# Reshaping a helical minibinder for a lipocalin-like protein

The target is a lipocalin-like domain-containing protein from Aureispira.

Target sequence: MQKTFNVSMLVWGMILLLGVQQSFAQDKEDKKAAKTIAKVGKWECKKLQKDGREINLKAIAGIVTMDFSVRKEKVTKKVTDAKGVEKKKKVMEVTNVFKMEMGGNDRIFNYHIKNDSIQFVGLNGWNDYRIVRIEKDEIVLEHSLDNSLFRWTMIPSPKEKKKK

Starting binder, the first template: SGYSVNDLVRLLVLASEINEIFNSGDDSPEARARIAEKIKKAIEIFKNAGKGVSDEEVENFAKLLEEKHREEMKRIFREVAALL

Modelled complex:
């Protein structure tokens, strides 16, 4: 009886240890993805697929872009020190800003990168874009919408150039 | 105000589908009914986002189509909106 109970506790202990280690690794990957995406900043769509079928963006929407930037603001907040004393303090607030441009339309959201996904602040998890692949020269994003699977292949957008 | 990222993708898909119907050359009453149904869905997205059916929203949706189809799409759009 004691041996059977002890074996069950060992299995539970191993499951918990594996879960914690995966969480730390995931946080590290999420931070790396956030840095890569924001370092490039502006991405343009090379290909959009709906259920594996390519949508001809050039015919209908022209260029579709996703811009990932970082905004820094100084704000005054009440901060509680280790002794529980509240003080007013200027802190630098860092905000991740997403802007999508499509056919002359745009929308701006704040975002987080978590669990291999882009999560839009103020929207539910149904709006999350999964990061399927991320490199400095290409990202692949995937999301479900209305029982269809959408896949975005994004490449760095060149900076605007003056015509000579 | 109120479009989500997914609302933008929905409008893109609807515009793509309307554009394909125009490009097919099918001008039957059935094809027109299919276009009208997609326009009704676009209007629902406008309303759910708090936008209503303004000339600005109609123009913005028309810009998602190839230029050669924009005036005909706006004509059908106005017909559908008048029936709702």
């Amino acid at each position: 009886m004691q041996k059977t109970f002890n074996v069950s506790m060992l299995v539970w202990g191993m499951i918990l240890l594996l879960g914690v280690q995966q969480s730390f690794a995931q946080d590290k990957e999420d931070k790396k993805a956030a840095k890569t995406i924001a370092k490039v900043g502006k991405w343009e769509c090379k290909k959009l697929q709906k259920d594996g079928r390519e949508i001809n963006l050039k015919a209908i929407a022209g260029i579709v872009t996703m811009d990932f930037s970082v905004r820094k603001e100084k704000v005054t907040k009440k901060v509680t020190d280790a002794k529980g004393v509240e003080k007013k303090k200027k802190v630098m607030e860092v905000t991740n800003v997403f802007k999508m441009e499509m056919g002359g339309n745009d929308r701006i959201f704040n975002y987080h990168i978590k669990n291999d996904s882009i999560q839009f602040v103020g929207l539910n998890g149904w709006n999350d874009y999964r990061i399927v692949r991320i490199e400095k020269d290409e990202i692949v994003l995937e999301h479900s919408l209305d029982n269809s699977l959408f896949r975005w292949t994004m490449i760095p957008s060149p900076k605007e150039k003056k015509k000579k | 105000s109120g479009y989500s990222v997914n609302d933008l993708v929905r409008l893109l898909v609807l515009a793509s589908e309307i554009n394909e119907i125009f490009n097919s050359g099918d001008d039957s009453p059935e094809a027109r009914a299919r276009i009208a149904e997609k326009i009704k869905k676009a209007i629902e997205i406008f309303k759910n986002a708090g936008k209503g059916v303004s000339d600005e929203e109609v123009e913005n949706f028309a810009k998602l189509l190839e230029e050669k189809h924009r005036e005909e799409m706006k004509r059908i759009f106005r017909e559908v909106a008048a029936l709702l």

Every structure, contact and outcome described here comes from computational prediction; none has been measured in an experiment.

## Arg10Glu

Arg10 sits on the binder's first helix, where it forms a salt bridge with the target's Asp146 and rests against Leu145. What happens if its charge is reversed, with Arg10Glu?

Predicted binding is weaker, so the template stays as it was. Glu10 places a negative charge close to Asp146, which is also negative. Repulsion where there was attraction is the likely reason, although the modelled salt bridge between the binder's Glu17 and the target's Lys50 disappears as well.

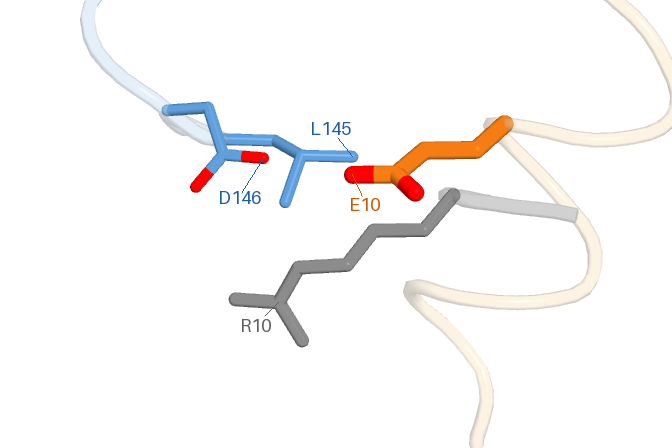
Arg10Glu, with the old side chain in gray, the new one in orange and the target's Leu145 and Asp146 in blue. In every panel, a dashed line is a polar contact in that particular model; the text goes by what most predictions agree on, which may be fewer bonds.

## Asn6Ile

Asn6, also on helix 1, hydrogen-bonds to the target's Asn127 and lies against Asn127 and Leu145. Can a greasy side chain of similar size do the same job, as in Asn6Ile?

The mutation is predicted to be deleterious, and the template is kept. Ile6 still touches both target residues, but it cannot hydrogen-bond through its side chain. That missing polar interaction probably matters more than the extra hydrophobic character.

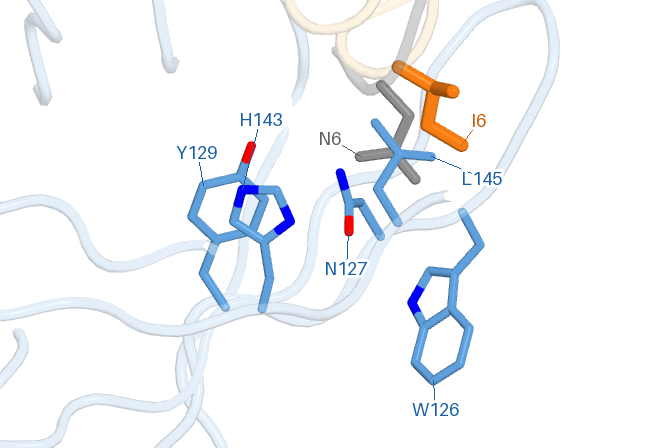
Asn6Ile beside the target's Asn127, Tyr129, His143 and Leu145.

## Leu65Arg

Leu65 lies in a loop of the binder and makes only slight contact with Ala59 and Ile60 of the target. Would a long, charged side chain find more to do there, as in Leu65Arg?

The change is predicted to be neutral, and the template does not move. The one new interaction is a hydrogen bond between the backbone of residue 65 and the backbone of the target's Ile60. The arginine side chain itself gains no clear partner, which fits the flat result.

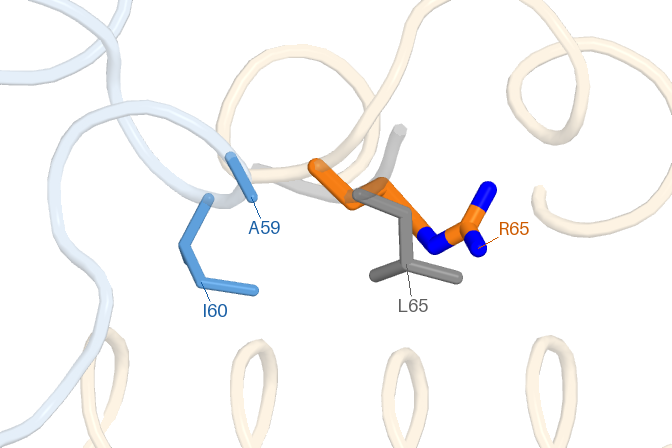
Leu65Arg near the target's Ala59 and Ile60.

## Glu66Tyr

Next along the same loop, Glu66 rests on the target's Ala59. Does a large aromatic ring make better use of this spot, as in Glu66Tyr?

Predicted binding is essentially unchanged, so the template remains. Tyr66 covers Lys58 as well as Ala59, and the binder's Leu12 picks up contact with Trp152. The added contact brings no predicted gain, and the contacts alone do not say why.

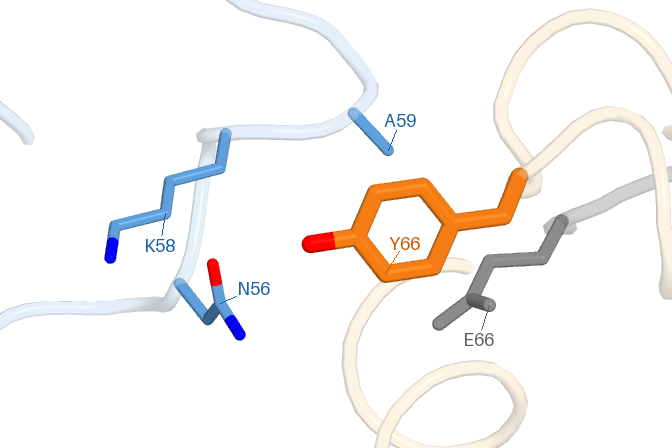
Glu66Tyr with the target's Asn56, Lys58 and Ala59.

## Asn6Met/Leu64Met

This variant returns to Asn6, with its hydrogen bond to Asn127, and also changes Leu64, a helix 3 residue that sits against the target's Met102. Could flexible methionines serve at both places, as in Asn6Met/Leu64Met?

Together the two mutations give a predicted loss, and the template holds. Met6 reaches Asn127, Tyr129, His143 and Leu145, a wider spread than asparagine had, but the hydrogen bond is gone. Met64 keeps its contact with Met102. Losing the polar interaction at position 6 is a plausible cause, as with isoleucine, though the pair cannot be separated here.

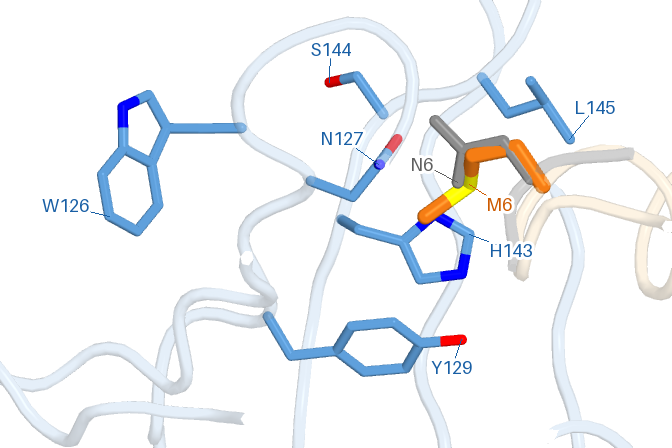
Asn6Met, from the Asn6Met/Leu64Met variant, among the target's Asn127, Tyr129, His143 and Leu145.

## Asn60Asp/Glu72Lys

Asn60, on the binder's helix 3, has little contact with the target's Asn105. Glu72, on helix 4, has no steady target contact. What does changing the charge at both positions do, as in Asn60Asp/Glu72Lys?

Predicted binding is stronger, and this double variant becomes the new template. Asp60 now hydrogen-bonds to Asn105 and sits firmly against it, while Lys72 still touches nothing on the target. The new polar contact makes Asp60 the likelier contributor, but the two mutations were never tested apart.

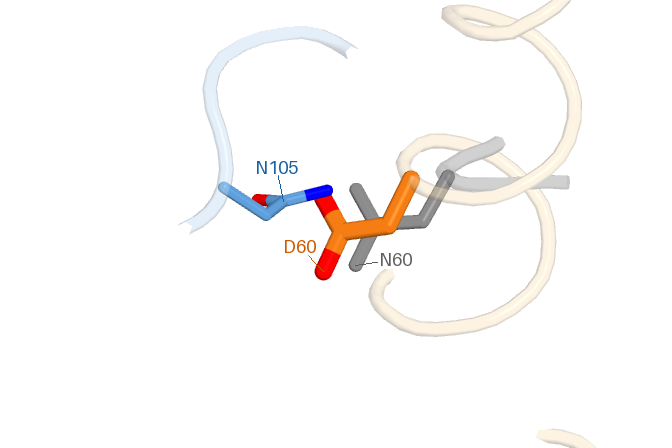
Asn60Asp, from the Asn60Asp/Glu72Lys variant, with the target's Asn105.

## Glu66Tyr on the new template

The tyrosine mutation in the loop now meets a changed background, in which Glu66 still rests on Ala59. Does Glu66Tyr behave as it did before?

This time the model predicts weaker binding, and the template is retained. Tyr66 forms a hydrogen bond to the backbone of Lys58 and touches Lys58, Ala59 and Ala61. Elsewhere, however, Leu12 loses Leu57, Asn19 loses Ile60 and Glu17 loses its salt bridge with Lys50. The bulky ring may win local contacts at the expense of helix 1.

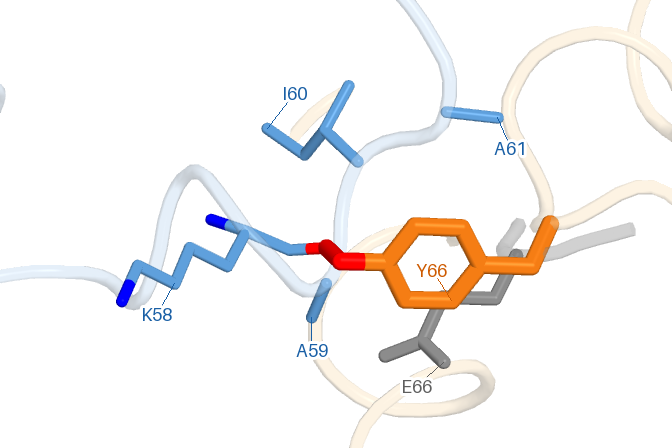
Glu66Tyr on the new template, with the target's Lys58, Ala59, Ile60 and Ala61.

## Ser16Val

Ser16 lies on helix 1 near Ile55, Asn56 and Ile60 of the target, with only light contact to each. What if this small polar residue becomes a branched hydrophobic one, as in Ser16Val?

A predicted gain follows, and Ser16Val joins the template. Val16 sits snugly against Ile55 and Ile60, and a hydrophobic side chain suits two isoleucines better than a hydroxyl does. Further along the helix, the backbones of Val5 and Asn6 also gain hydrogen bonds to the target's Asn127.

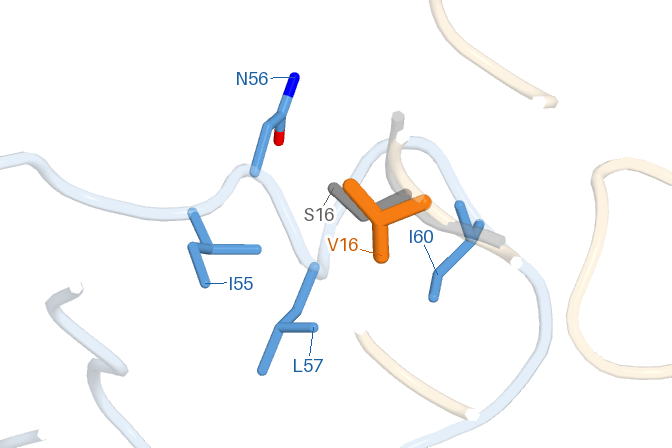
Ser16Val with the target's Ile55, Asn56, Leu57 and Ile60.

## Ser1Asp/Leu64Gln

Ser1, at the start of the binder, lightly touches the target's Arg107 and Leu123, while Leu64 rests on Met102. How do a new negative charge and a polar replacement fare together, as in Ser1Asp/Leu64Gln?

The pair is predicted to be neutral, leaving the template in place. Asp1 forms a salt bridge with Arg107. Gln64 gives up the contact with Met102, while its backbone hydrogen-bonds to the backbone of Ala61. A charge gained at one end and hydrophobic contact lost at the other may roughly cancel, but this variant cannot prove it.

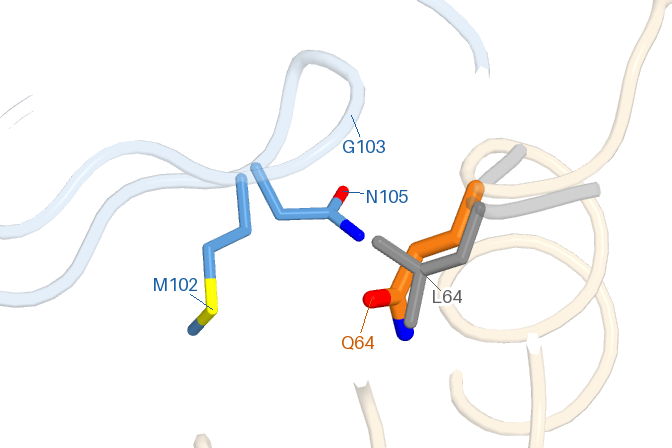
Leu64Gln, from the Ser1Asp/Leu64Gln variant, with the target's Met102, Gly103 and Asn105.

## Val9Leu

Val9, on helix 1, nestles among Leu145, Phe150 and Trp152 of the target. Does a slightly larger hydrophobic side chain fill the site better, as in Val9Leu?

The predicted loss is large, and the template stands. Leu9 is modelled touching the same three residues, so the list of contacts does not explain the drop. One possibility is that the space is too tight for the extra bulk.

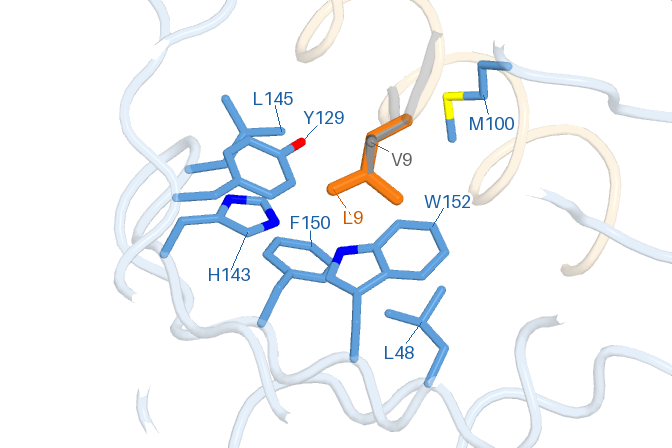
Val9Leu among the target's Leu145, Phe150 and Trp152.

## Tyr3His

Tyr3, in the loop before helix 1, lays its ring against the target's Arg107. Can a smaller aromatic residue replace it, as in Tyr3His?

Predicted binding weakens, and the template is unchanged. His3 has only faint contact with Arg107 and Phe109. Its smaller ring probably covers less of the arginine than tyrosine does.

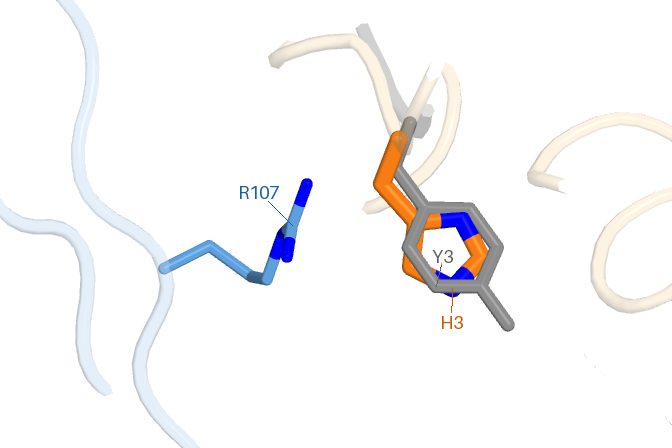
Tyr3His with the target's Arg107.

## Val9Gly

Position 9 comes up again, this time in the other direction. If valine's side chain is removed altogether, as in Val9Gly, what becomes of the contacts with Leu145, Phe150 and Trp152?

Again the mutation is predicted to be strongly deleterious, and the template carries on. Gly9 has no steady contact with the target. Leu12 gains Trp152 and Glu20 gains a salt bridge with Arg53, but neither makes up for it. The likely reason is an unfilled space among large hydrophobic residues.

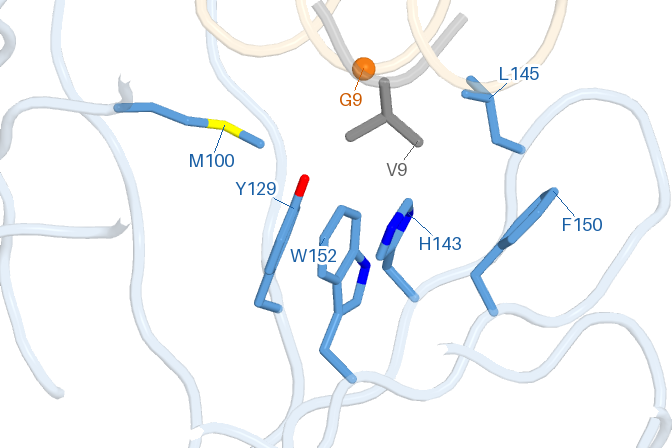
Val9Gly with the target's Leu145, Phe150 and Trp152.

## Val5Ala/Leu65Phe

Val5, near the start of helix 1, touches Phe98, Phe109, Phe120 and Tyr129 of the target, and its backbone hydrogen-bonds to Asn127. Leu65 has slight contact with Ala61. What is the effect of shrinking one and enlarging the other, as in Val5Ala/Leu65Phe?

Predicted binding is weaker, so the template is not replaced. Ala5 keeps only Phe120, and its backbone hydrogen bond is lost. Phe65 touches Ala61 as lightly as leucine did. The smaller side chain at position 5 is the more likely culprit, but Asp60 also loses its hydrogen bond to Asn105, and the pair was not split.

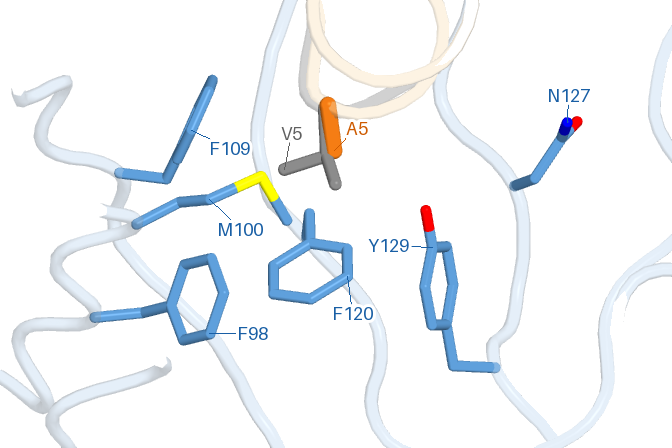
Val5Ala, from the Val5Ala/Leu65Phe variant, with the target's Phe98, Phe109, Phe120, Asn127 and Tyr129.

## Arg10Gln/Val13Phe

Arg10 still holds its salt bridge with Asp146, and one turn along helix 1 Val13 sits against Phe150. What if the first loses its charge and the second gains a ring, as in Arg10Gln/Val13Phe?

The outcome is a large predicted loss, and the template survives. Gln10 hydrogen-bonds to Asp146 but cannot form a salt bridge. Phe13 touches Lys50, Ile55 and Phe150, yet neighboring Val9 loses its contact with Phe150. The larger ring may crowd Val9, though the blame cannot be divided between the two mutations.

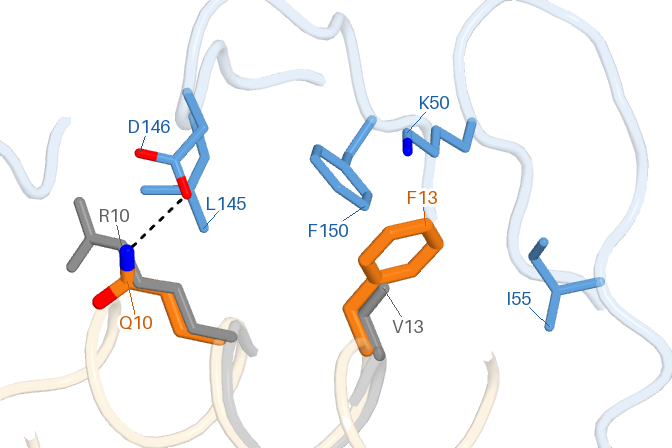
Arg10Gln/Val13Phe with the target's Lys50, Ile55, Leu145, Asp146 and Phe150.

## Glu17Asp

Glu17, on helix 1, forms a salt bridge with the target's Lys50. Does the charge work equally well on a shorter side chain, as in Glu17Asp?

The mutation is predicted to be neutral, and the template stays put. Asp17 makes no steady contact with the target, probably because it is too short to reach Lys50. With the salt bridge gone and little changed, that interaction seems to contribute little in the model.

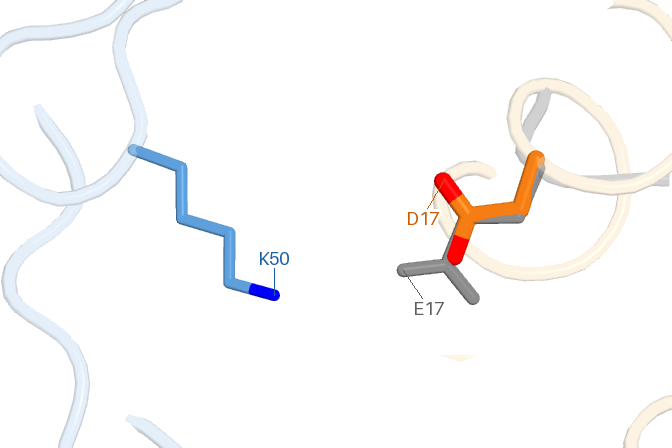
Glu17Asp with the target's Lys50.

## Asn19Ser

Asn19, further along helix 1, lies against the target's Ile60. What does a smaller polar side chain do here, as in Asn19Ser?

It is predicted to be beneficial, and Asn19Ser enters the template. Ser19 hydrogen-bonds to the backbone of Ala59 and rests on that residue. Leu12 now also reaches Ile60, and Val16 reaches Asn56. A compact polar residue may let the helix settle more closely, although Glu66 loses its contact with Ala59.

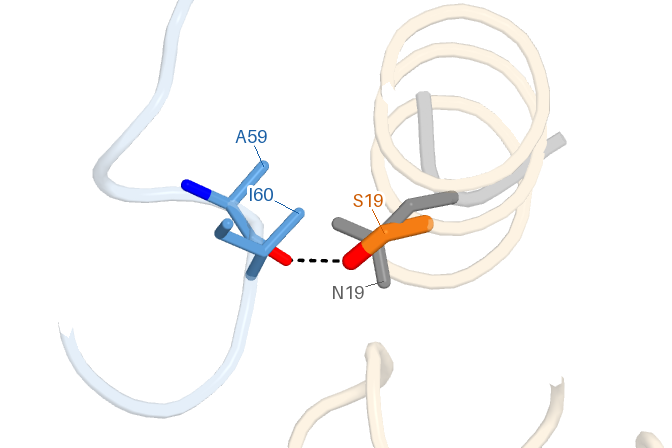
Asn19Ser with the target's Ala59 and Ile60.

## The final design

The best design overall is this last template, which carries Asn60Asp, Glu72Lys, Ser16Val and Asn19Ser. Its predicted binding is far stronger than that of the starting binder.

Final binder: SGYSVNDLVRLLVLAVEISEIFNSGDDSPEARARIAEKIKKAIEIFKNAGKGVSDEEVEDFAKLLEEKHREKMKRIFREVAALL

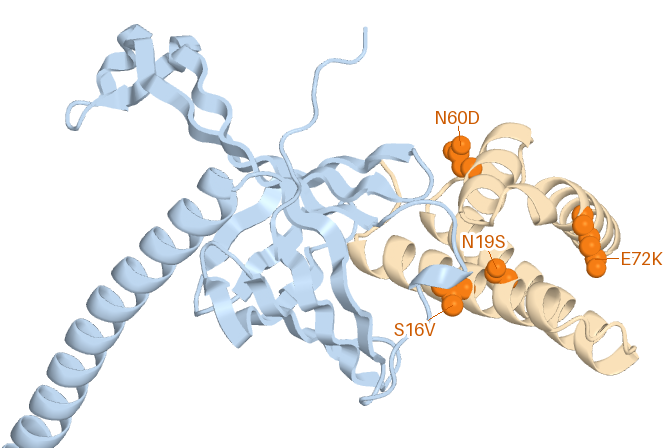
The final complex, with the target in pale blue, the binder in pale orange and the side chains that differ from the start as orange spheres.

## What this target wants from a binder

The predictions favor a first helix with a hydrophobic face matched closely to the target. Position 9 is the most sensitive: valine is favored, while both leucine and glycine bring large predicted losses. Val5 appears to suit its aromatic surroundings better than alanine, and Val13 may be preferable to phenylalanine, though both of those tests included a second mutation. At position 16, valine is favored over serine beside Ile55 and Ile60.

Polar residues matter around that core. Asparagine is favored at position 6, where isoleucine alone, and methionine in a pair, are predicted to bind less well. Position 10 favors a positive charge facing Asp146; glutamate is worse alone, and glutamine is worse alongside Val13Phe. Tyrosine at position 3 is preferred to histidine against Arg107. Serine at position 19 is favored for its small size and its hydrogen bond to Ala59, and aspartate at position 60 probably helps by engaging Asn105.

Other sites are more forgiving. Shortening Glu17 costs little, and Leu65 tolerates arginine. Tyrosine at position 66 goes from neutral to harmful as the template changes, so extra contact there is no guarantee of a gain. What the predictions advise against is bulk that crowds helix 1, holes in its hydrophobic face, and negative charge beside Asp146.